The target was a reverse transcriptase zinc-binding domain-containing protein from Paniceae, and the sequence used may be a single domain of it. The binding site lay across several helices and an adjoining loop, and the binder was a nanobody (VHH) of 113 residues. All structures and outcomes described here were predicted computationally, and none was tested by experiment.

Target sequence: MSRQWPCNPVCSLCNQEQETAAHLVLHCSFARQVWERMEEWTQQLVRLPENGIEIVDWWQKELVQLPKKTRKLKAAMMMYCAWNLLKERNRRVFEQKIKNPAEVMQEIKLEVDTRKLACGGPEFS

Starting nanobody: DVQLQASGGGSVQAGGSLRLSCVASQNISSFFSLGWYRQVPGSQRERVALIILGETLYAGSVEGRFTISRDNAKNSIYLQMNNLKPEDSAVYYCRAYETGSYWGQGTQVTVSS

Folding the sequences together gives this model.
């Protein structure tokens, strides 16, 4: 799947800063609220991204030197969160509908449960 | 508000076993994640075991020796600790998450050499 970040002068999630891929996924105040909930929900398996970290560096740093089962689960959770932030951005831009961070978190839970029931497979395993 | 009551701690010689229990004040079937942590005075709490999405994960220092489990009918979370070592001595806390995090009050485990 190709990851393309449409440029927008102002991020539709926070309405405060320019939209970049790293801002939208990691550093936006809205995104950080979702990552904080992911951190609590996963009991710190998924951690709040460091300020200013690049996406590739973040992905590599969080997944290095983990047992295979832990790495697969953590990577899947990180991807579900990032994907749902992108979906919420698209919902606001194209459907003019809004969910708050708690509601985005509920969508992540639902998507994770649906994948589990369907013997879900992460994109890379 | 969910309350967690941890128990089962005590003193044991190295090589011994203990089973910790954590009883919730409400049905735990809806909880997304359940964990056990331990803390030595002067240190931060360390997660030693986690149940999440039907998977169990362990800290490397306890893998193969500790087993986390749950019994939804008894609203209980367990930590079976085998082949205990002096470095396992700590206060052990259970943690559960549903819409927020809830912590047990802790139970002391002391392993003598």
């Amino acid at each position: 799947m190709s990851r393309q970040w449409p440029c927008n002068p102002v991020c539709s999630l926070c309405n405060q800063e320019q939209e970049t891929a790293a801002h939208l996924v990691l550093h936006c105040s809205f995104a950080r609220q979702v990552w904080e909930r992911m951190e609590e929900w996963t009991q710190q398996l998924v951690r709040l991204p460091e300020n200013g970290i690049e996406i590739v560096d973040w992905w590599q740093k969080e997944l290095v030197q983990l047992p295979k089962k832990t790495r697969k689960l953590k990577a899947a959770m990180m991807m579900y969160c990032a994907w749902n932030l992108l979906k919420e951005r698209n919902r606001r831009v194209f459907e003019q509908k809004i969910k708050n961070p708690a509601e985005v978190m509920q969508e992540i839970k639902l998507e994770v449960d649906t994948r589990k029931l369907a013997c879900g497979g992460p994109e890379f395993s | 508000d969910v309350q967690l009551q941890a128990s089962g701690g005590g003193s044991v010689q190295a090589g011994g076993s203990l089973r910790l229990s954590c009883v919730a004040s409400q049905n735990i079937s809806s909880f997304f994640s359940l964990g056990w942590y331990r803390q030595v005075p002067g240190s931060q709490r360390e997660r030693v075991a986690l149940i999440i999405l039907g998977e169990t994960l362990y800290a490397g220092s306890v893998e193969g020796r500790f087993t986390i489990s749950r019994d939804n009918a008894k609203n209980s979370i367990y930590l079976q600790m085998n082949n205990l070592k002096p470095e396992d001595s700590a206060v052990y806390y259970c943690r559960a998450y549903e819409t927020g995090s809830y912590w047990g009050q802790g139970t002391q485990v002391t392993v003598s050499s």

Residues are numbered sequentially along each chain, not by an antibody scheme. In the starting model, nanobody residues S33, Y37, R47, L50 and R95 surrounded Q43 in the target's loop. CDR3 lay against target E40 and W41, while CDR2 covered a largely nonpolar surface that included target L45, L73 and M77. Each round compared an edited design with the reference, meaning the best design so far, initially the starting nanobody.

## Round 1: L53A

L53 in CDR2, which rested against target M77 and V112, was shortened to alanine. The variant ranked better and became the reference. A53 only grazed target M77, V112, R115 and K116. Elsewhere, nanobody I52 gained contact with target W41 and nanobody R95 formed a hydrogen bond to target Q44, while nanobody S101 eased away from target E40. Removing bulk may have let the surrounding residues settle more favorably.

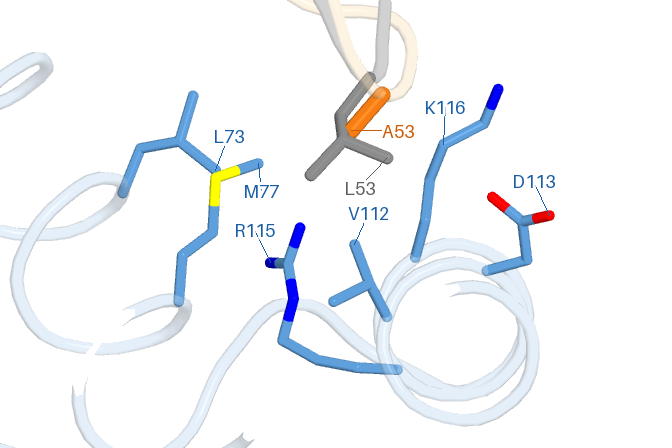
L53A is shown near target M77, V112, R115 and K116, with the old side chain in gray, the new one in orange and target residues in blue. Dashes in these pictures mark polar contacts in a single prediction; the text counts only contacts that most of the models share.

## Round 2: S101P

Proline replaced S101, a CDR3 residue in marginal contact with target E40. The design ranked far worse, and no reliable binding arrangement was obtained. Proline restricts the backbone and lacks an amide hydrogen, so it may have distorted this end of CDR3.

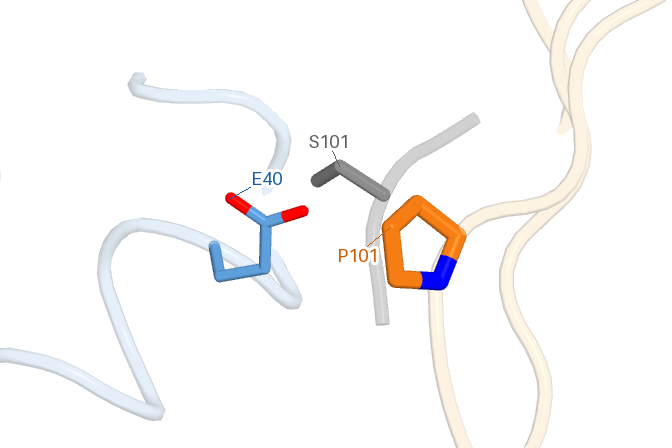
S101P is shown beside target E40.

## Round 3: E55V

E55 in CDR2 formed a salt bridge with target K69 and lay against both K69 and L73. With valine in its place, the design underperformed in silico. V55 still touched those residues and also met target F124, but the salt bridge was gone. This short nonpolar side chain apparently offered too little to make up for the lost charge pair.

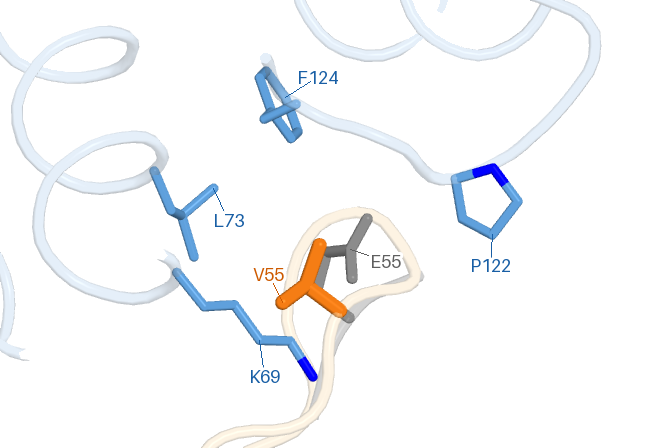
E55V is shown with target K69, L73, P122 and F124.

## Round 4: L57R

Arginine was introduced at CDR2 position 57, where leucine had nestled among target L45, K69, T70 and L73. The modelled interface deteriorated sharply, and the nanobody could not be placed with confidence. A positive charge was probably ill suited to a partly nonpolar patch that already contained a lysine.

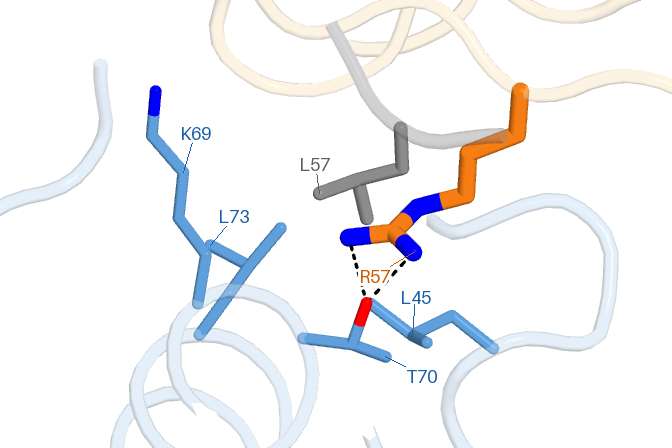
L57R is shown among target L45, K69, T70 and L73.

## Round 5: E55G

This edit removed the side chain of nanobody E55, the salt-bridge partner of target K69 and a neighbor of target L73. The variant ranked far below the reference and yielded no dependable model of the complex. Glycine can supply neither a charge pair nor side-chain packing, and it may also have made CDR2 more flexible.

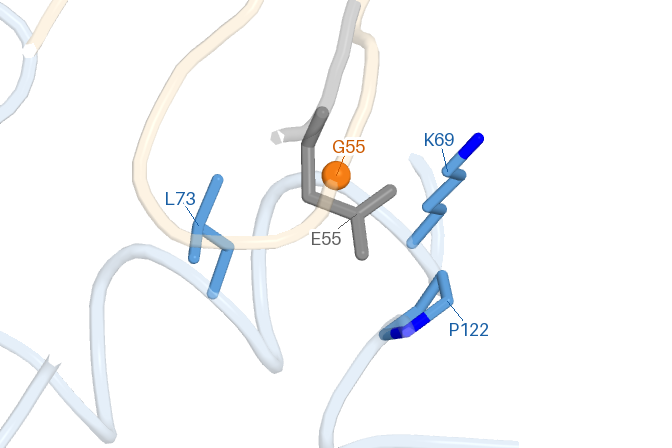
E55G is shown near target K69, L73 and P122.

## Round 6: G35T

G35 in CDR1, which only brushed target Q43, was changed to threonine. The design was predicted to bind much more weakly. T35 remained in faint contact with Q43, but nanobody S33 and L50 no longer packed against that residue. Nanobody R95 also traded its hydrogen bond to target Q44 for one to the backbone of target E40. The added side chain probably disturbed the pocket around target Q43.

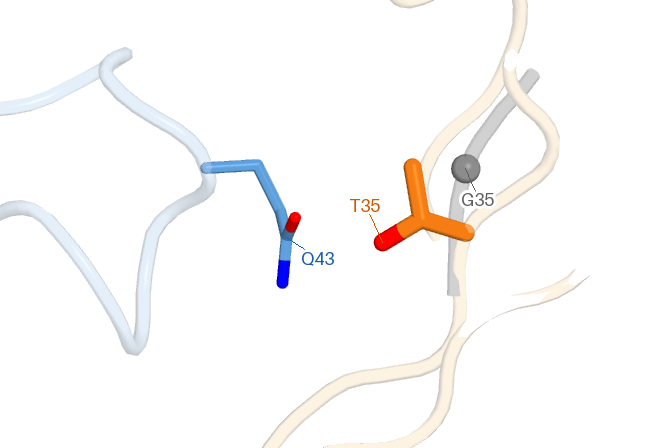
G35T is shown beside target Q43.

## Round 7: L57V

The smaller valine replaced nanobody L57, which contacted target L45, K69, T70 and L73. The ranking was essentially unchanged, and the reference kept leucine. V57 reached only target L45 and T70. Nanobody L50 gained contact with target L45 and nanobody T56 gained a hydrogen bond to target K69, whereas nanobody E55 lost its packing against K69 and nanobody R95 its bond to target Q44. These gains and losses may have roughly cancelled.

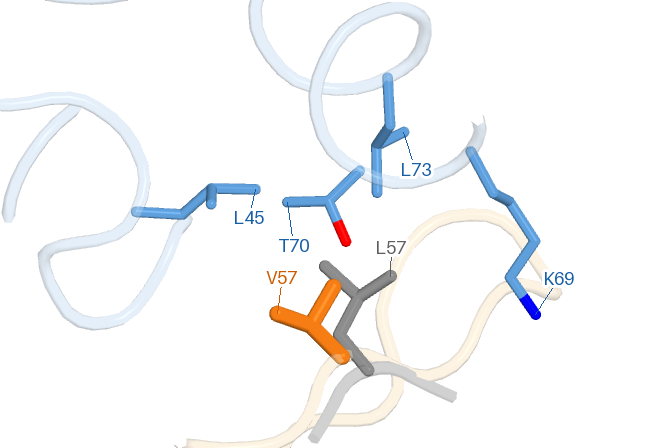
L57V is shown with target L45, K69, T70 and L73.

## Round 8: A53F

Nanobody A53, lightly touching target M77, V112, R115 and K116, was enlarged to phenylalanine. The variant underperformed by a wide margin in silico, and its position on the target was uncertain. Given that alanine had outperformed leucine, an aromatic ring was probably too large for this space.

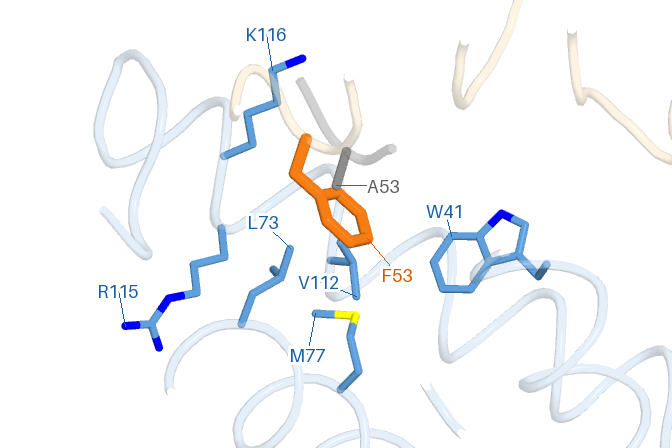
A53F is shown near target W41, M77, V112, R115 and K116.

## Round 9: A53P

Proline was substituted for the same alanine, at the fringe of target M77, V112, R115 and K116. This design ranked far worse, with no trustworthy bound structure. Because proline is fairly compact, its constraint on the CDR2 backbone was a likelier cause than size alone.

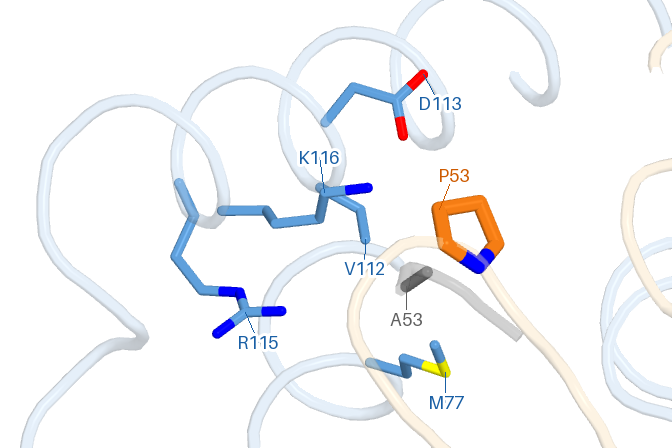
A53P, overlaid on the earlier design's pose, is shown with target M77, V112, D113, R115 and K116.

## Round 10: G35Q

Glutamine replaced nanobody G35, which sat just within reach of target Q43. The modelled interface deteriorated severely, leaving the new contacts undetermined. Together with the threonine result, this suggested that the pocket for target Q43 had little room for a side chain at nanobody position 35.

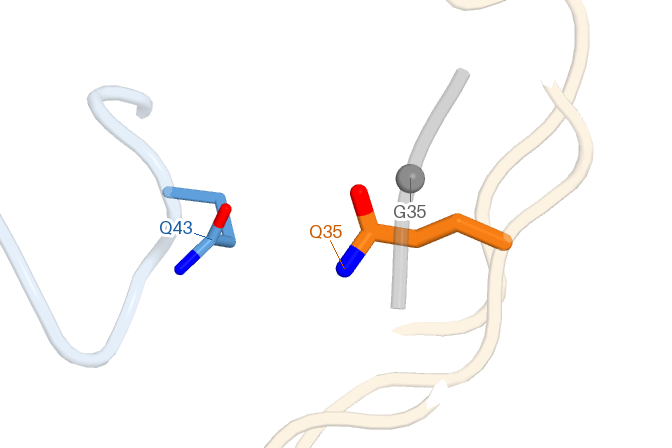
G35Q is shown next to target Q43.

## Round 11: A53E

A negative charge was placed at nanobody position 53, where alanine had skimmed target M77, V112, R115 and K116. Predicted binding was much weaker. E53 lay against target W41, M77 and V112 and made a backbone hydrogen bond to target K116, but it also approached the acidic target D113. Nanobody L57 lost contact with target L73, and nanobody R95 lost its bond to target Q44. Charge repulsion and extra bulk probably outweighed the new contacts.

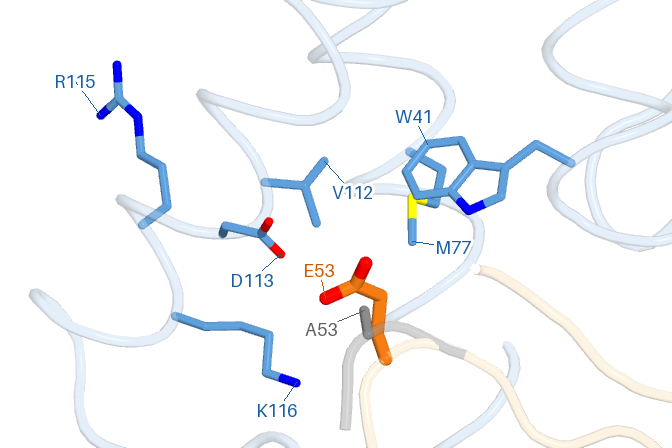
A53E is shown among target W41, M77, V112, D113, R115 and K116.

## Round 12: S101T

Nanobody S101, in slight contact with target E40, gained a methyl group by conversion to threonine. The variant ranked far worse than the reference. T101 formed a hydrogen bond to E40, while the bond from nanobody R95 to target Q44 disappeared. That bond had also been lost in round 7 without an overall penalty, so the contacts did not explain the large decline.

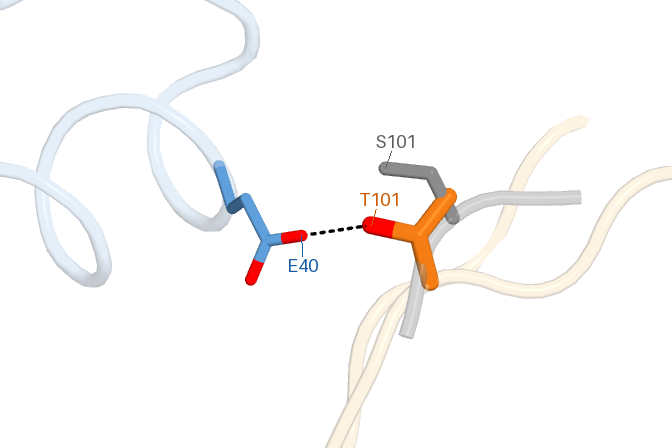
S101T is shown alongside target E40.

## Round 13: L57K

Lysine took the place of nanobody L57 on the patch formed by target L45, K69, T70 and L73. In silico, the design fell far short of the reference, and no convincing complex emerged. As with arginine, the likely cost was partial burial of a positive charge near target K69.

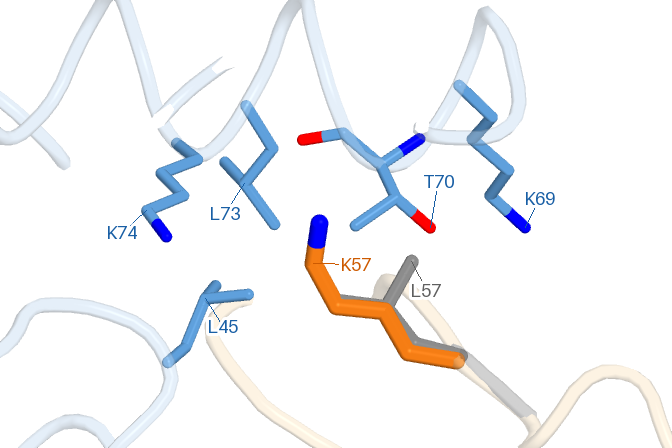
L57K, overlaid on the earlier design's pose, is shown with target L45, K69, T70, L73 and K74.

## Round 14: L57T

The same leucine, packed against target L45, K69, T70 and L73, was changed to threonine. The design ranked much worse, and its binding mode was unresolved. Threonine resembles the tolerated valine in shape but carries a hydroxyl in place of a methyl group, which pointed to polarity as the problem.

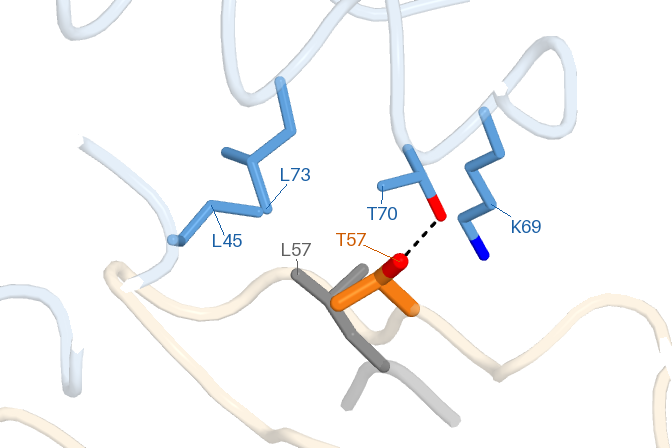
L57T is shown near target L45, K69, T70 and L73.

## Round 15: L50Q

L50 in CDR2, which lay against target Q43, was replaced by glutamine. A large deterioration of the modelled interface followed, and no contacts could be assigned reliably. Target Q43 already had hydrogen-bonding partners in nanobody S33 and Y37, so leucine may have served as a nonpolar wall that an amide could not replace.

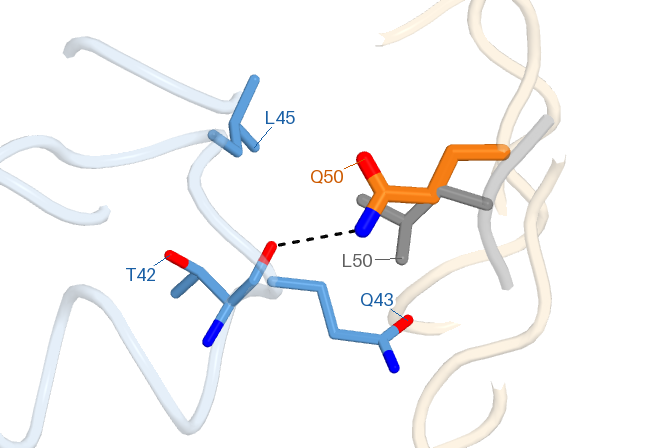
L50Q is shown with target T42, Q43 and L45.

## Round 16: L50D

Aspartate was substituted for nanobody L50, next to target Q43. The variant greatly underperformed in silico and had no well-defined placement on the target. A short, charged side chain would be costly to bury and would cover less surface, consistent with a need for nonpolar packing here.

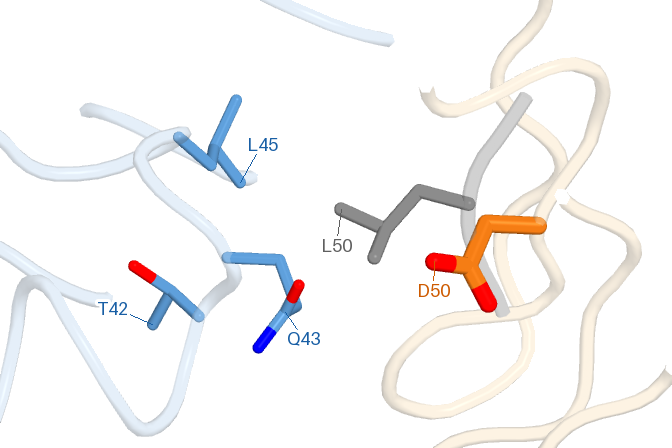
L50D is shown beside target T42, Q43 and L45.

## Round 17: I52L

I52 in CDR2, in contact with target W41, T42 and M77, was exchanged for its isomer leucine. The design outperformed the reference in silico, and the edit was carried forward with L53A. L52 kept those contacts and also reached target L73. Moving the branch point away from the backbone probably gave a better fit to this nonpolar surface without adding volume.

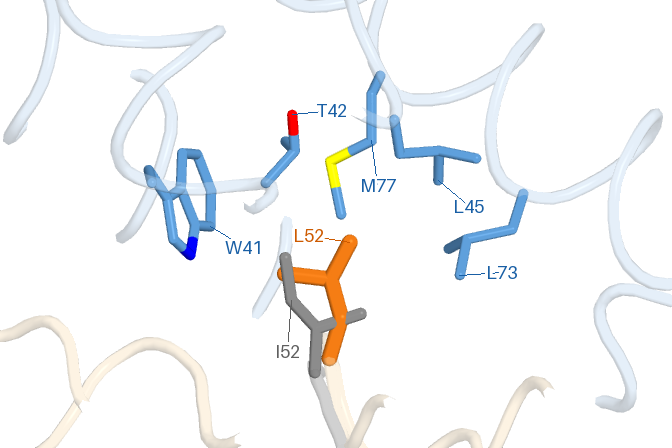
I52L is shown among target W41, T42, L45, L73 and M77.

## Round 18: E55I

Isoleucine replaced nanobody E55, which in the updated reference touched target K69, L73 and F124 and retained its salt bridge to K69. The modelled interface improved, and the edit was kept. I55 packed against target L73 alone. Nanobody F31 gained a backbone hydrogen bond to target W41 and contact with target D113, while nanobody F32 lost its packing against target W41 and K109, as did nanobody A53 against target F124.

Isoleucine may have covered target L73 well enough to offset the lost salt bridge, where valine and glycine had not. However, those edits were made before I52L, and the shift in CDR1 may also have contributed.

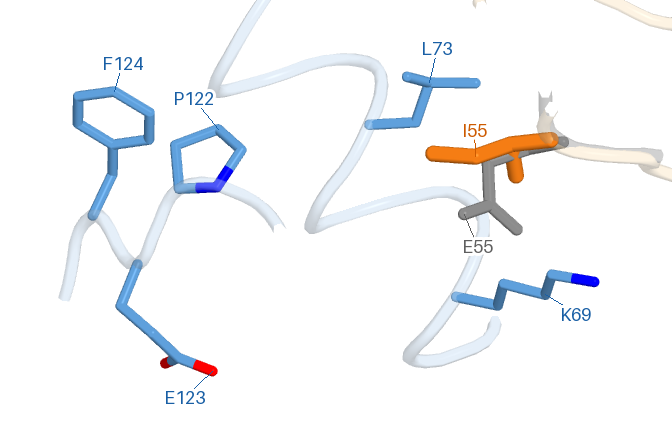
E55I is shown near target K69, L73, P122, E123 and F124.

## Final design and target preferences

The best design combined L53A, I52L and E55I. It ranked far better than the starting nanobody, and its interface was predicted with confidence.

Final nanobody: DVQLQASGGGSVQAGGSLRLSCVASQNISSFFSLGWYRQVPGSQRERVALILAGITLYAGSVEGRFTISRDNAKNSIYLQMNNLKPEDSAVYYCRAYETGSYWGQGTQVTVSS

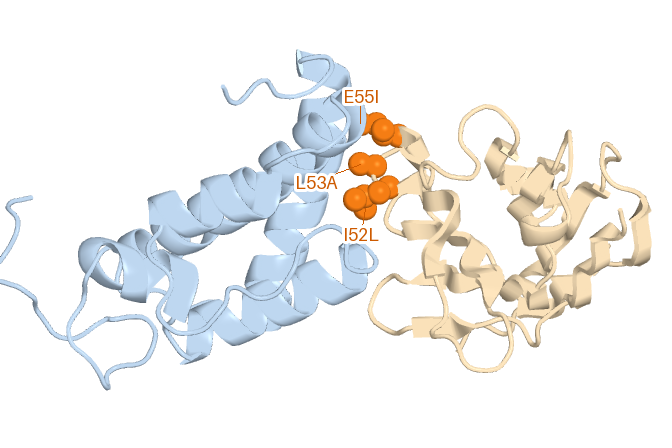
The final complex is shown with the target in pale blue, the nanobody in pale orange and the side chains introduced by I52L, L53A and E55I as orange spheres.

The predictions favored a binder that enclosed target Q43, with hydrogen bonds from nanobody S33, Y37 and R47 and packing from L50 and R95. Beside this pocket, R95 formed a salt bridge with target E40 and a hydrogen bond to target Q44, and nanobody Y97 lay against target E40 and W41. Nanobody F31 and E98 extended the interface to target K109.

In CDR2, the predictions favored aliphatic side chains matched to the surface around target L45, L73 and M77: leucine at 52, isoleucine at 55, and leucine or valine at 57, with nanobody T56 hydrogen-bonded to target K69. Position 53 did best with the small alanine.

The models disfavored polar or charged residues at nanobody positions 50 and 57, bulk, negative charge or proline at 53, and glycine or, less strongly, valine at 55. They also favored leaving G35 and S101 in place, since every replacement tried there ranked far worse even though both residues had made only slight contact with the target in the reference.